The binder covers a patch of a flavodoxin domain-containing protein from a Candidatus Heimdallarchaeota archaeon. An exposed loop there carries alanine, phenylalanine and methionine side chains, and the neighbouring helices are rich in lysine and arginine.

Target sequence: MKVWIVHDSQLGNGEKLAKTLGKTFEKDMEVNIGHVKKIDPAKVVADSPDIVVVGAAVRAFMTSFASKKWIRQLHKELQKANKAIKFGVTFLTHVMKEEWIQGRGKRLNKLLRKSPTIVNTYSECLYGKVVAPEGPFEDNVLGDVEKHAAEIHKLSKKK

Starting binder: MRRRRRMSEEEMEREMRREVRFYLDDFMEEIEENYKEIIYNDEDFDEEELLAFLIVMRILRQQ

The binder has two helices joined by a loop. The first runs past the target's Arg59, Ala60, Phe61 and Phe65, the connecting loop lies near Arg72 and Arg107, and the second returns alongside Met62. Every structure and effect described here is computed, and none has been checked by experiment.

## Mutant 1: positions 26, 27 and 37

Asp26→Ile, Phe27→Leu and Glu37→Asp, all in the first helix, are together predicted to strengthen binding. Ile26 trades a salt bridge with the target's Arg59 for packing against it and still touches Gln10. Leu27 only grazes the target's Arg59, Ala60 and Met62, where the phenylalanine packed, while Asp37 keeps the salt bridge to Arg72.

The binder's Glu30 gains hydrogen bonds to the target's Ser64 and Ala66 backbone, and binder Ala52 meets Phe61, suggesting a better seated helix pair. No single mutation can take the credit, and all three are carried forward.

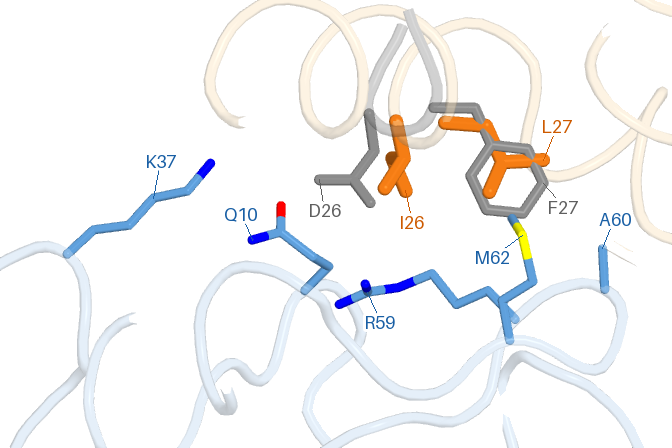
Phe27→Leu and Asp26→Ile near the target's Gln10, Arg59, Ala60 and Met62, with old side chains in gray, new ones in orange and target residues in blue. Here and below, any dashes link polar atoms that lie close in one sampled model; the text goes by what most predictions agree on, which may be fewer bonds.

## Mutant 2: positions 30 and 46

With Glu30→Arg and Asp46→Asn, computed binding drops sharply, and the model cannot place the binder reliably. Glu30 forms a salt bridge with the target's Arg59 and accepts hydrogen bonds from the backbone of Phe65 and Ala66. Arginine cannot accept those bonds and would repel Arg59. Asn46 also removes a negative charge beside the target's Arg107, so either mutation could contribute.

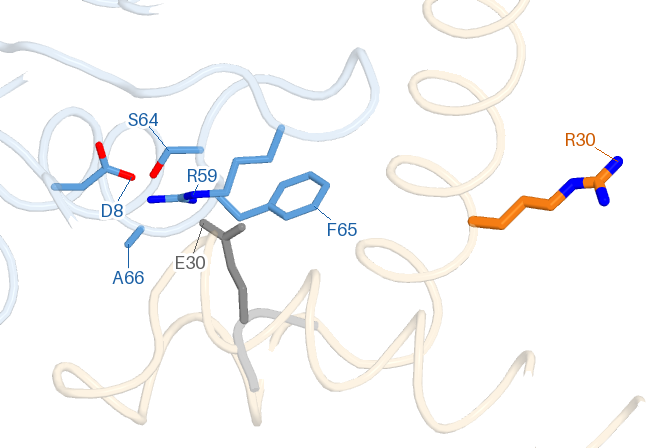
Glu30→Arg laid onto the earlier pose, beside the target's Asp8, Arg59, Ser64, Phe65 and Ala66.

## Mutant 3: positions 27 and 37

Leu27→Thr with Asp37→Glu is predicted to be harmful. Threonine, like leucine, hardly reaches the target, and Glu37 keeps the salt bridge to the target's Arg72 while adding packing on it and Lys69. These contacts do not explain the decline, though a β-branched threonine may suit the helix less well.

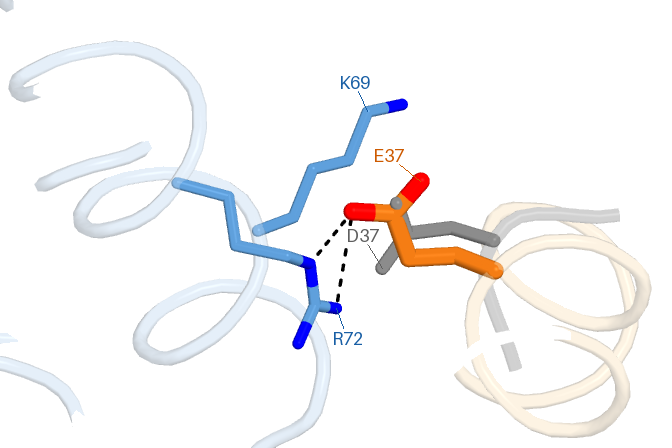
Asp37→Glu beside the target's Lys69 and Arg72.

## Mutant 4: positions 49 and 53

Glu49→Tyr and Phe53→Arg, in the second helix, make the binder far less likely to bind, by the model, and leave its position uncertain. Both original residues pack on the target's Met62, and Glu49 also bonds to the Thr63 backbone and pairs with Lys68. The mutations plausibly remove both a polar anchor and the hydrophobic cover for the methionine.

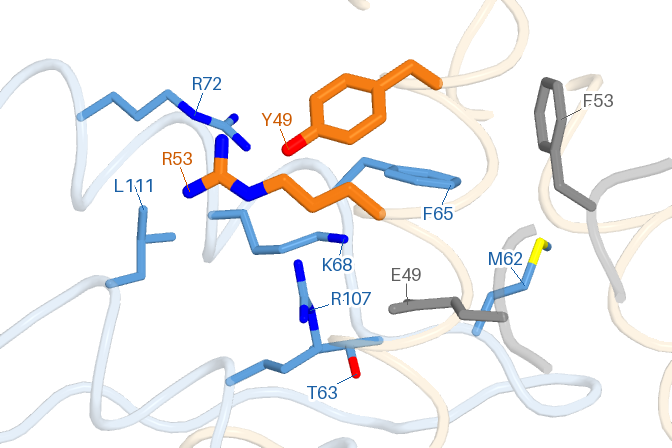
Glu49→Tyr and Phe53→Arg laid onto the earlier pose, near the target's Met62, Thr63, Phe65 and Lys68.

## Mutant 5: positions 15 and 34

Glu15→Leu and Asn34→His leave predicted affinity about where it was. Leu15 lies against the target's Phe61 and Trp100, as the glutamate did, and His34 stays on Phe65 while adding Ala66. The extra hydrophobicity and reach bring no evident benefit, and neither mutation is kept.

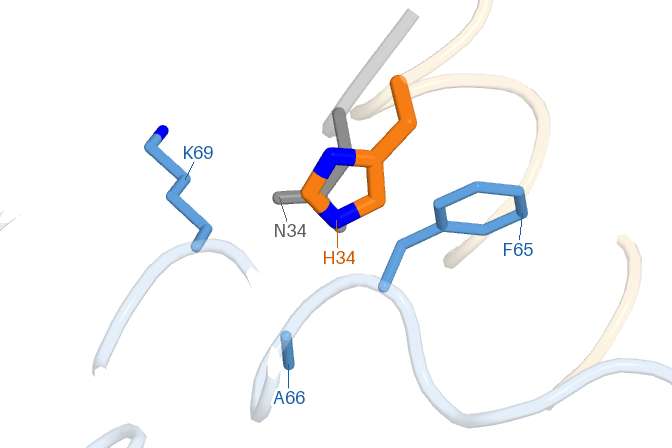
Asn34→His beside the target's Phe65, Ala66 and Lys69.

## Mutant 6: positions 27 and 38

Leu27→Trp plus Ile38→Tyr is predicted to weaken binding. Trp27 reaches the target's Ala60, and Tyr38 stays on Phe65. However, the binder's Glu30 loses its hydrogen bonds to Ser64 and Ala66, and its Glu19 no longer packs on Ala60. The larger rings may shift the first helix, at a cost that a new backbone bond from binder Asp44 to Lys68 does not offset.

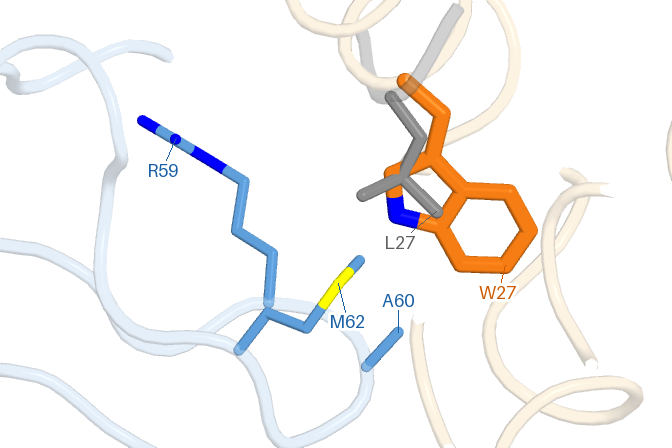
Leu27→Trp near the target's Arg59, Ala60 and Met62.

## Mutant 7: positions 15 and 46

Glu15→Ala and Asp46→Gln are predicted to be harmless, with no clear gain to carry forward. Ala15 keeps the target's Phe61 but lets go of Trp100. Gln46, in the binder's loop, packs on the target's Gly103 as well as Arg107. Charge at position 46 thus seems dispensable, which points to Arg30 as the likelier problem in mutant 2.

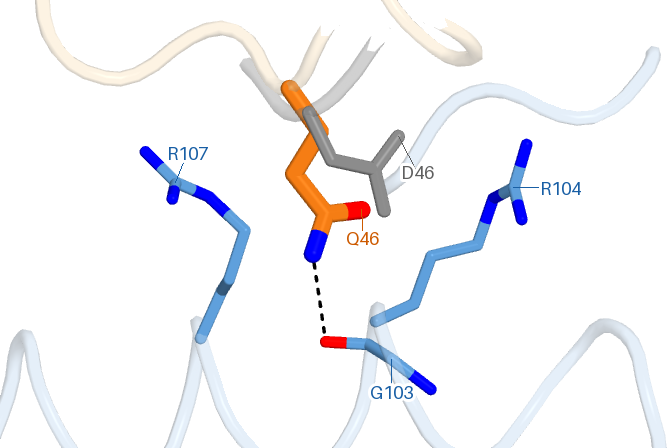
Asp46→Gln beside the target's Gly103, Arg104 and Arg107.

## Mutant 8: positions 4, 19 and 53

When Arg4→Gln, Glu19→His and Phe53→Glu are combined, predicted affinity falls steeply and no dependable pose emerges. Gln4 should relieve repulsion from the target's Arg104. But histidine may be too bulky where Glu19 bonds to the target's Ala60 backbone, and Glu53 replaces the ring on Met62 with a charge. The two effects cannot be separated.

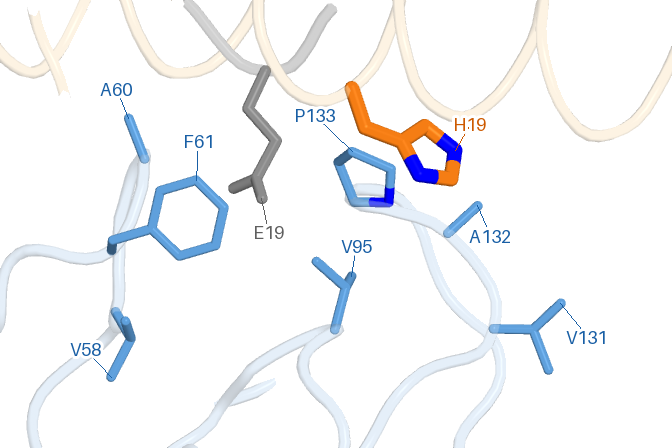
Glu19→His near the target's Val58, Ala60, Phe61, Val95 and Pro133.

## Mutant 9: positions 23 and 38

Tyr23→Glu with Ile38→Tyr lowers computed binding. The Tyr23 ring spans the target's Leu11, Arg59 and Pro133, whereas glutamate touches only Pro133, suggesting that a broad surface serves better here than a charge. Tyr38 still meets the target's Phe65, but it also appears in mutant 6 and may share the blame.

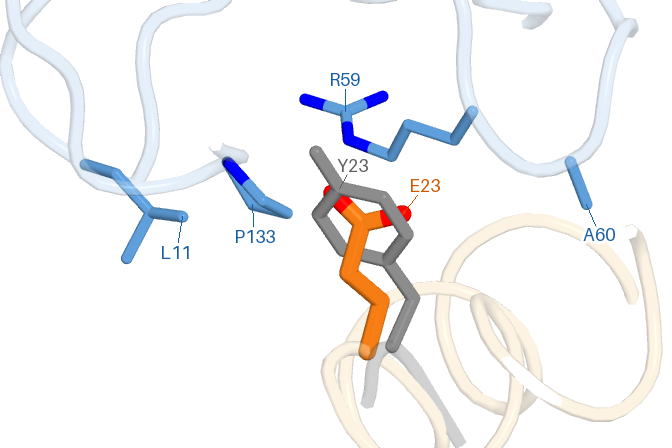
Tyr23→Glu near the target's Leu11, Arg59, Ala60 and Pro133.

## Mutant 10: positions 37 and 49

Asp37→Val and Glu49→Tyr are predicted to be very harmful, and the model finds no convincing arrangement of the chains. Neither new side chain can form the original salt bridges, from Asp37 to the target's Arg72 and from Glu49 to Lys68. This basic helix probably needs acidic partners.

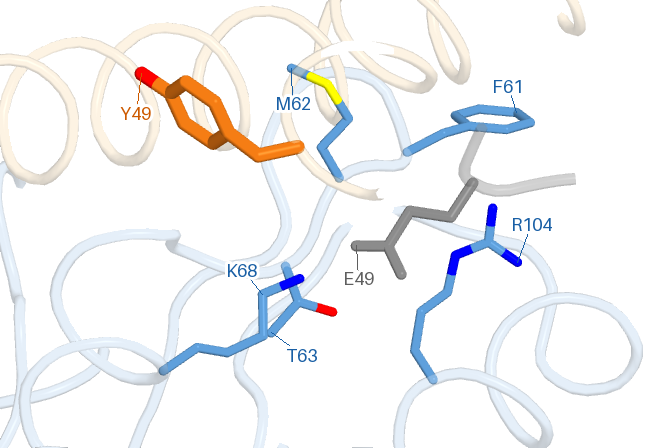
Glu49→Tyr laid onto the earlier pose, near the target's Met62, Thr63, Lys68 and Arg104.

## Mutant 11: positions 38 and 49

After Ile38→Thr and Glu49→Trp, computed binding goes down a long way, again without a trustworthy pose. Threonine offers the target's Phe65 less hydrophobic surface, and tryptophan cannot reproduce the carboxylate's bonds to Thr63 and Lys68. Every aromatic replacement of Glu49 fares this way, which implicates that position, although each comes with another mutation.

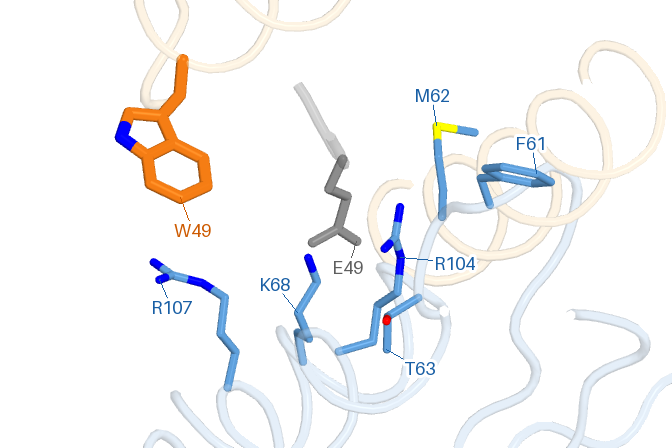
Glu49→Trp laid onto the earlier pose, near the target's Met62, Thr63, Lys68 and Arg107.

## Mutant 12: positions 5 and 15

Arg5→Trp and Glu15→Trp make little difference to predicted binding and are not kept. Binder position 5 only brushes the target's Trp100 either way. Trp15 stays on the target's Phe61 and swaps Trp100 for Val95, while binder Met16 and Ala52 lose their packing on Ala60 and Phe61, respectively. Position 15 appears to tolerate very different sizes.

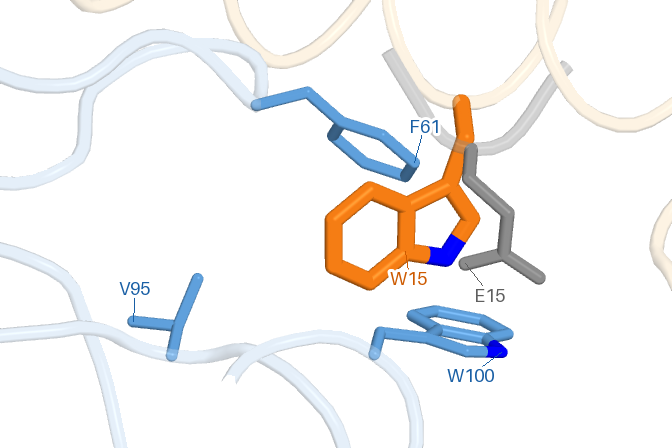
Glu15→Trp beside the target's Phe61, Val95 and Trp100.

## Mutant 13: positions 16 and 19

Met16→Ile and Glu19→Ser raise predicted affinity substantially. Ile16 packs on the target's Ala60 and Phe61, as methionine did, and Ser19 preserves both the packing on Ala60 and the hydrogen bond to its backbone. With no new partners, the contacts alone do not explain the gain. Shorter, less flexible side chains may make the same interactions more cheaply, and serine avoids holding a charge against a hydrophobic loop. Both mutations join the best design so far.

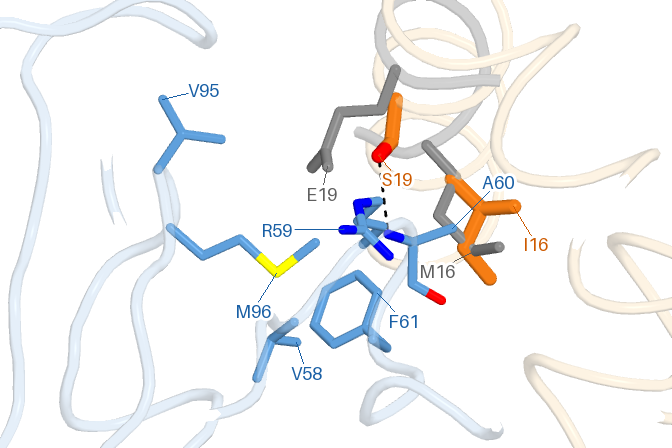
Glu19→Ser and Met16→Ile near the target's Arg59, Ala60, Phe61 and Val95.

## Mutant 14: positions 23, 27 and 44

Tyr23→Trp, Leu27→His and Asp44→Glu are predicted to weaken binding greatly. Trp23 retains the target's Leu11, Arg59 and Pro133, His27 packs on Arg59, and Glu44 keeps its bonds to Arg72 and Arg107. The losses lie elsewhere: binder Glu30 gives up its Ser64 packing and Ala66 backbone bond, and Asp37 leaves Lys69. As in mutant 6, added bulk may displace the first helix.

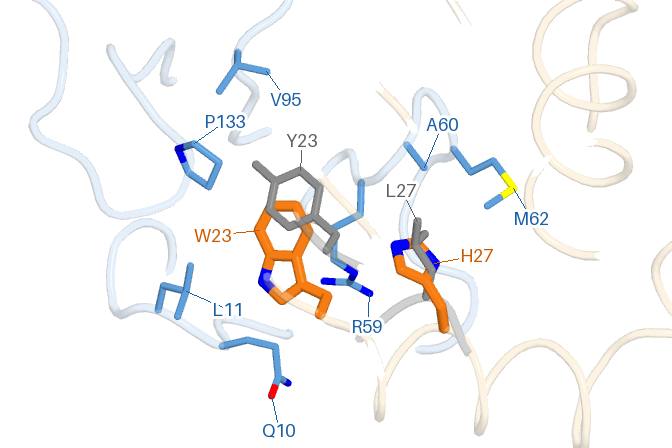
Tyr23→Trp and Leu27→His near the target's Leu11, Arg59, Met62 and Pro133.

## Mutant 15: positions 15 and 52

With Glu15→Gln and Ala52→Gly, the design is much less likely to bind, by the model. Gln15 loses the target's Trp100, but so do Ala15 and Trp15 at no apparent cost. Suspicion therefore falls on Gly52, which removes a methyl group close to the target's Ala60 and Phe61 and may loosen the second helix.

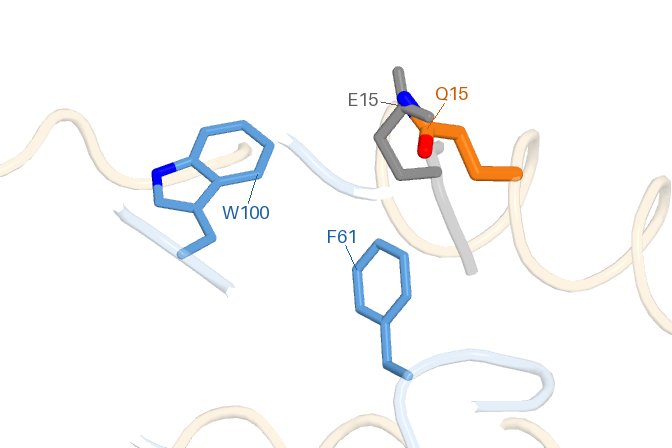
Glu15→Gln beside the target's Phe61 and Trp100.

## Mutant 16: positions 30 and 41

Glu30→Arg with Asn41→Asp sends computed binding sharply down, and the binder has no well-defined placement. Asn41 rests on the target's Arg72, where an acid would seem compatible. Arg30, shared with mutant 2, is the likelier cause, since it cannot replace the bonds to the target's Arg59 and the Phe65 and Ala66 backbone.

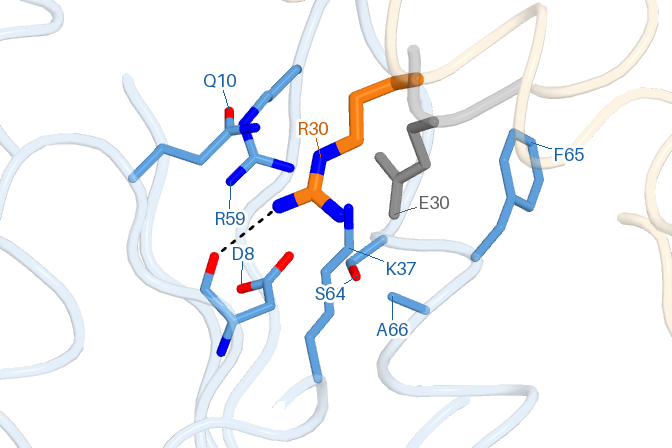
Glu30→Arg near the target's Asp8, Arg59, Ser64, Phe65 and Ala66.

## Mutant 17: positions 30 and 48

Glu30→Asp and Glu48→Asp are predicted to be helpful. Asp30 retains the backbone bonds to the target's Phe65 and Ala66. It gives up the Arg59 salt bridge and Ser64 packing, but also escapes the like charge of Asp8. Asp48 loses its salt bridge to the target's Arg104.

Meanwhile, binder Leu27, Asn34 and Asp37 gain packing on the target's Arg59, Lys69 and Arg72, respectively. A closer fit may outweigh the lost salt bridges, though neither mutation is tested alone. Both are kept.

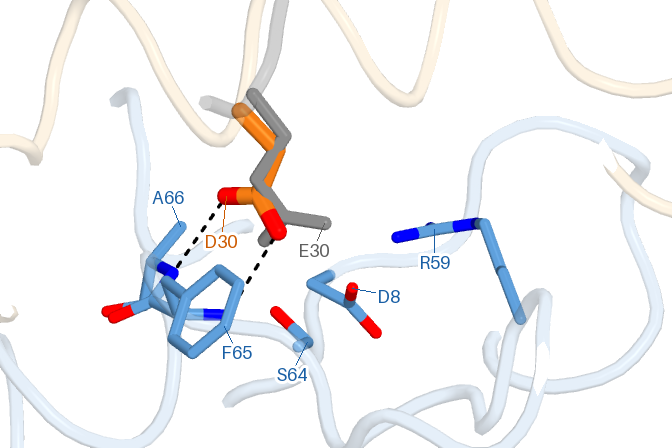
Glu30→Asp near the target's Asp8, Arg59, Ser64, Phe65 and Ala66.

## What the target wants

The best design overall is mutant 17, carrying Met16→Ile, Glu19→Ser, Asp26→Ile, Phe27→Leu, Glu30→Asp, Glu37→Asp and Glu48→Asp. It is predicted to bind far more strongly than the starting binder, and the model is confident in its interface.

Final binder: MRRRRRMSEEEMEREIRRSVRFYLDILMEDIEENYKDIIYNDEDFDEDELLAFLIVMRILRQQ

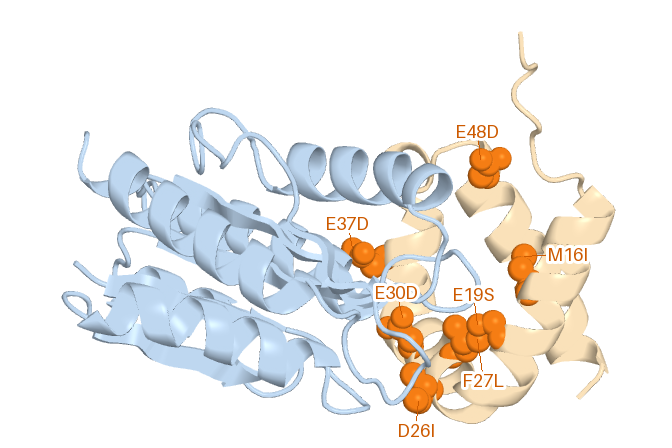
The final complex, with the target in pale blue, the binder in pale orange and side chains that differ from the start as orange spheres.

The predictions favor a binder that covers the target's hydrophobic residues while hydrogen bonding to the backbone beside them. Binder Ile16 covers Ala60 and Phe61, Tyr23 lies on Arg59 and Pro133, and aliphatic residues at 26 and 27 pack on Arg59. Binder Ile38 and Phe53 cover Phe65, with Phe53 also on Met62. For the backbone bonds, the model prefers a small polar residue at binder position 19, facing Ala60, and a short acid at 30, facing Phe65 and Ala66.

Acids also suit the target's basic helix: binder Glu49 pairs with Lys68 while bonding to Thr63, and Asp37 and Asp44 pair with Arg72. Not every salt bridge matters, as those from binder positions 26, 30 and 48 disappear in designs with better predicted binding. Positions 15, 34 and 46 look tolerant.

Because the mutations come in groups, the cautions are inferences. The predictions argue most strongly against arginine at binder position 30, aromatics at 49 and charges at 53. They also discourage larger rings at 23, 27 and 38, an acid at 23 and glycine at 52.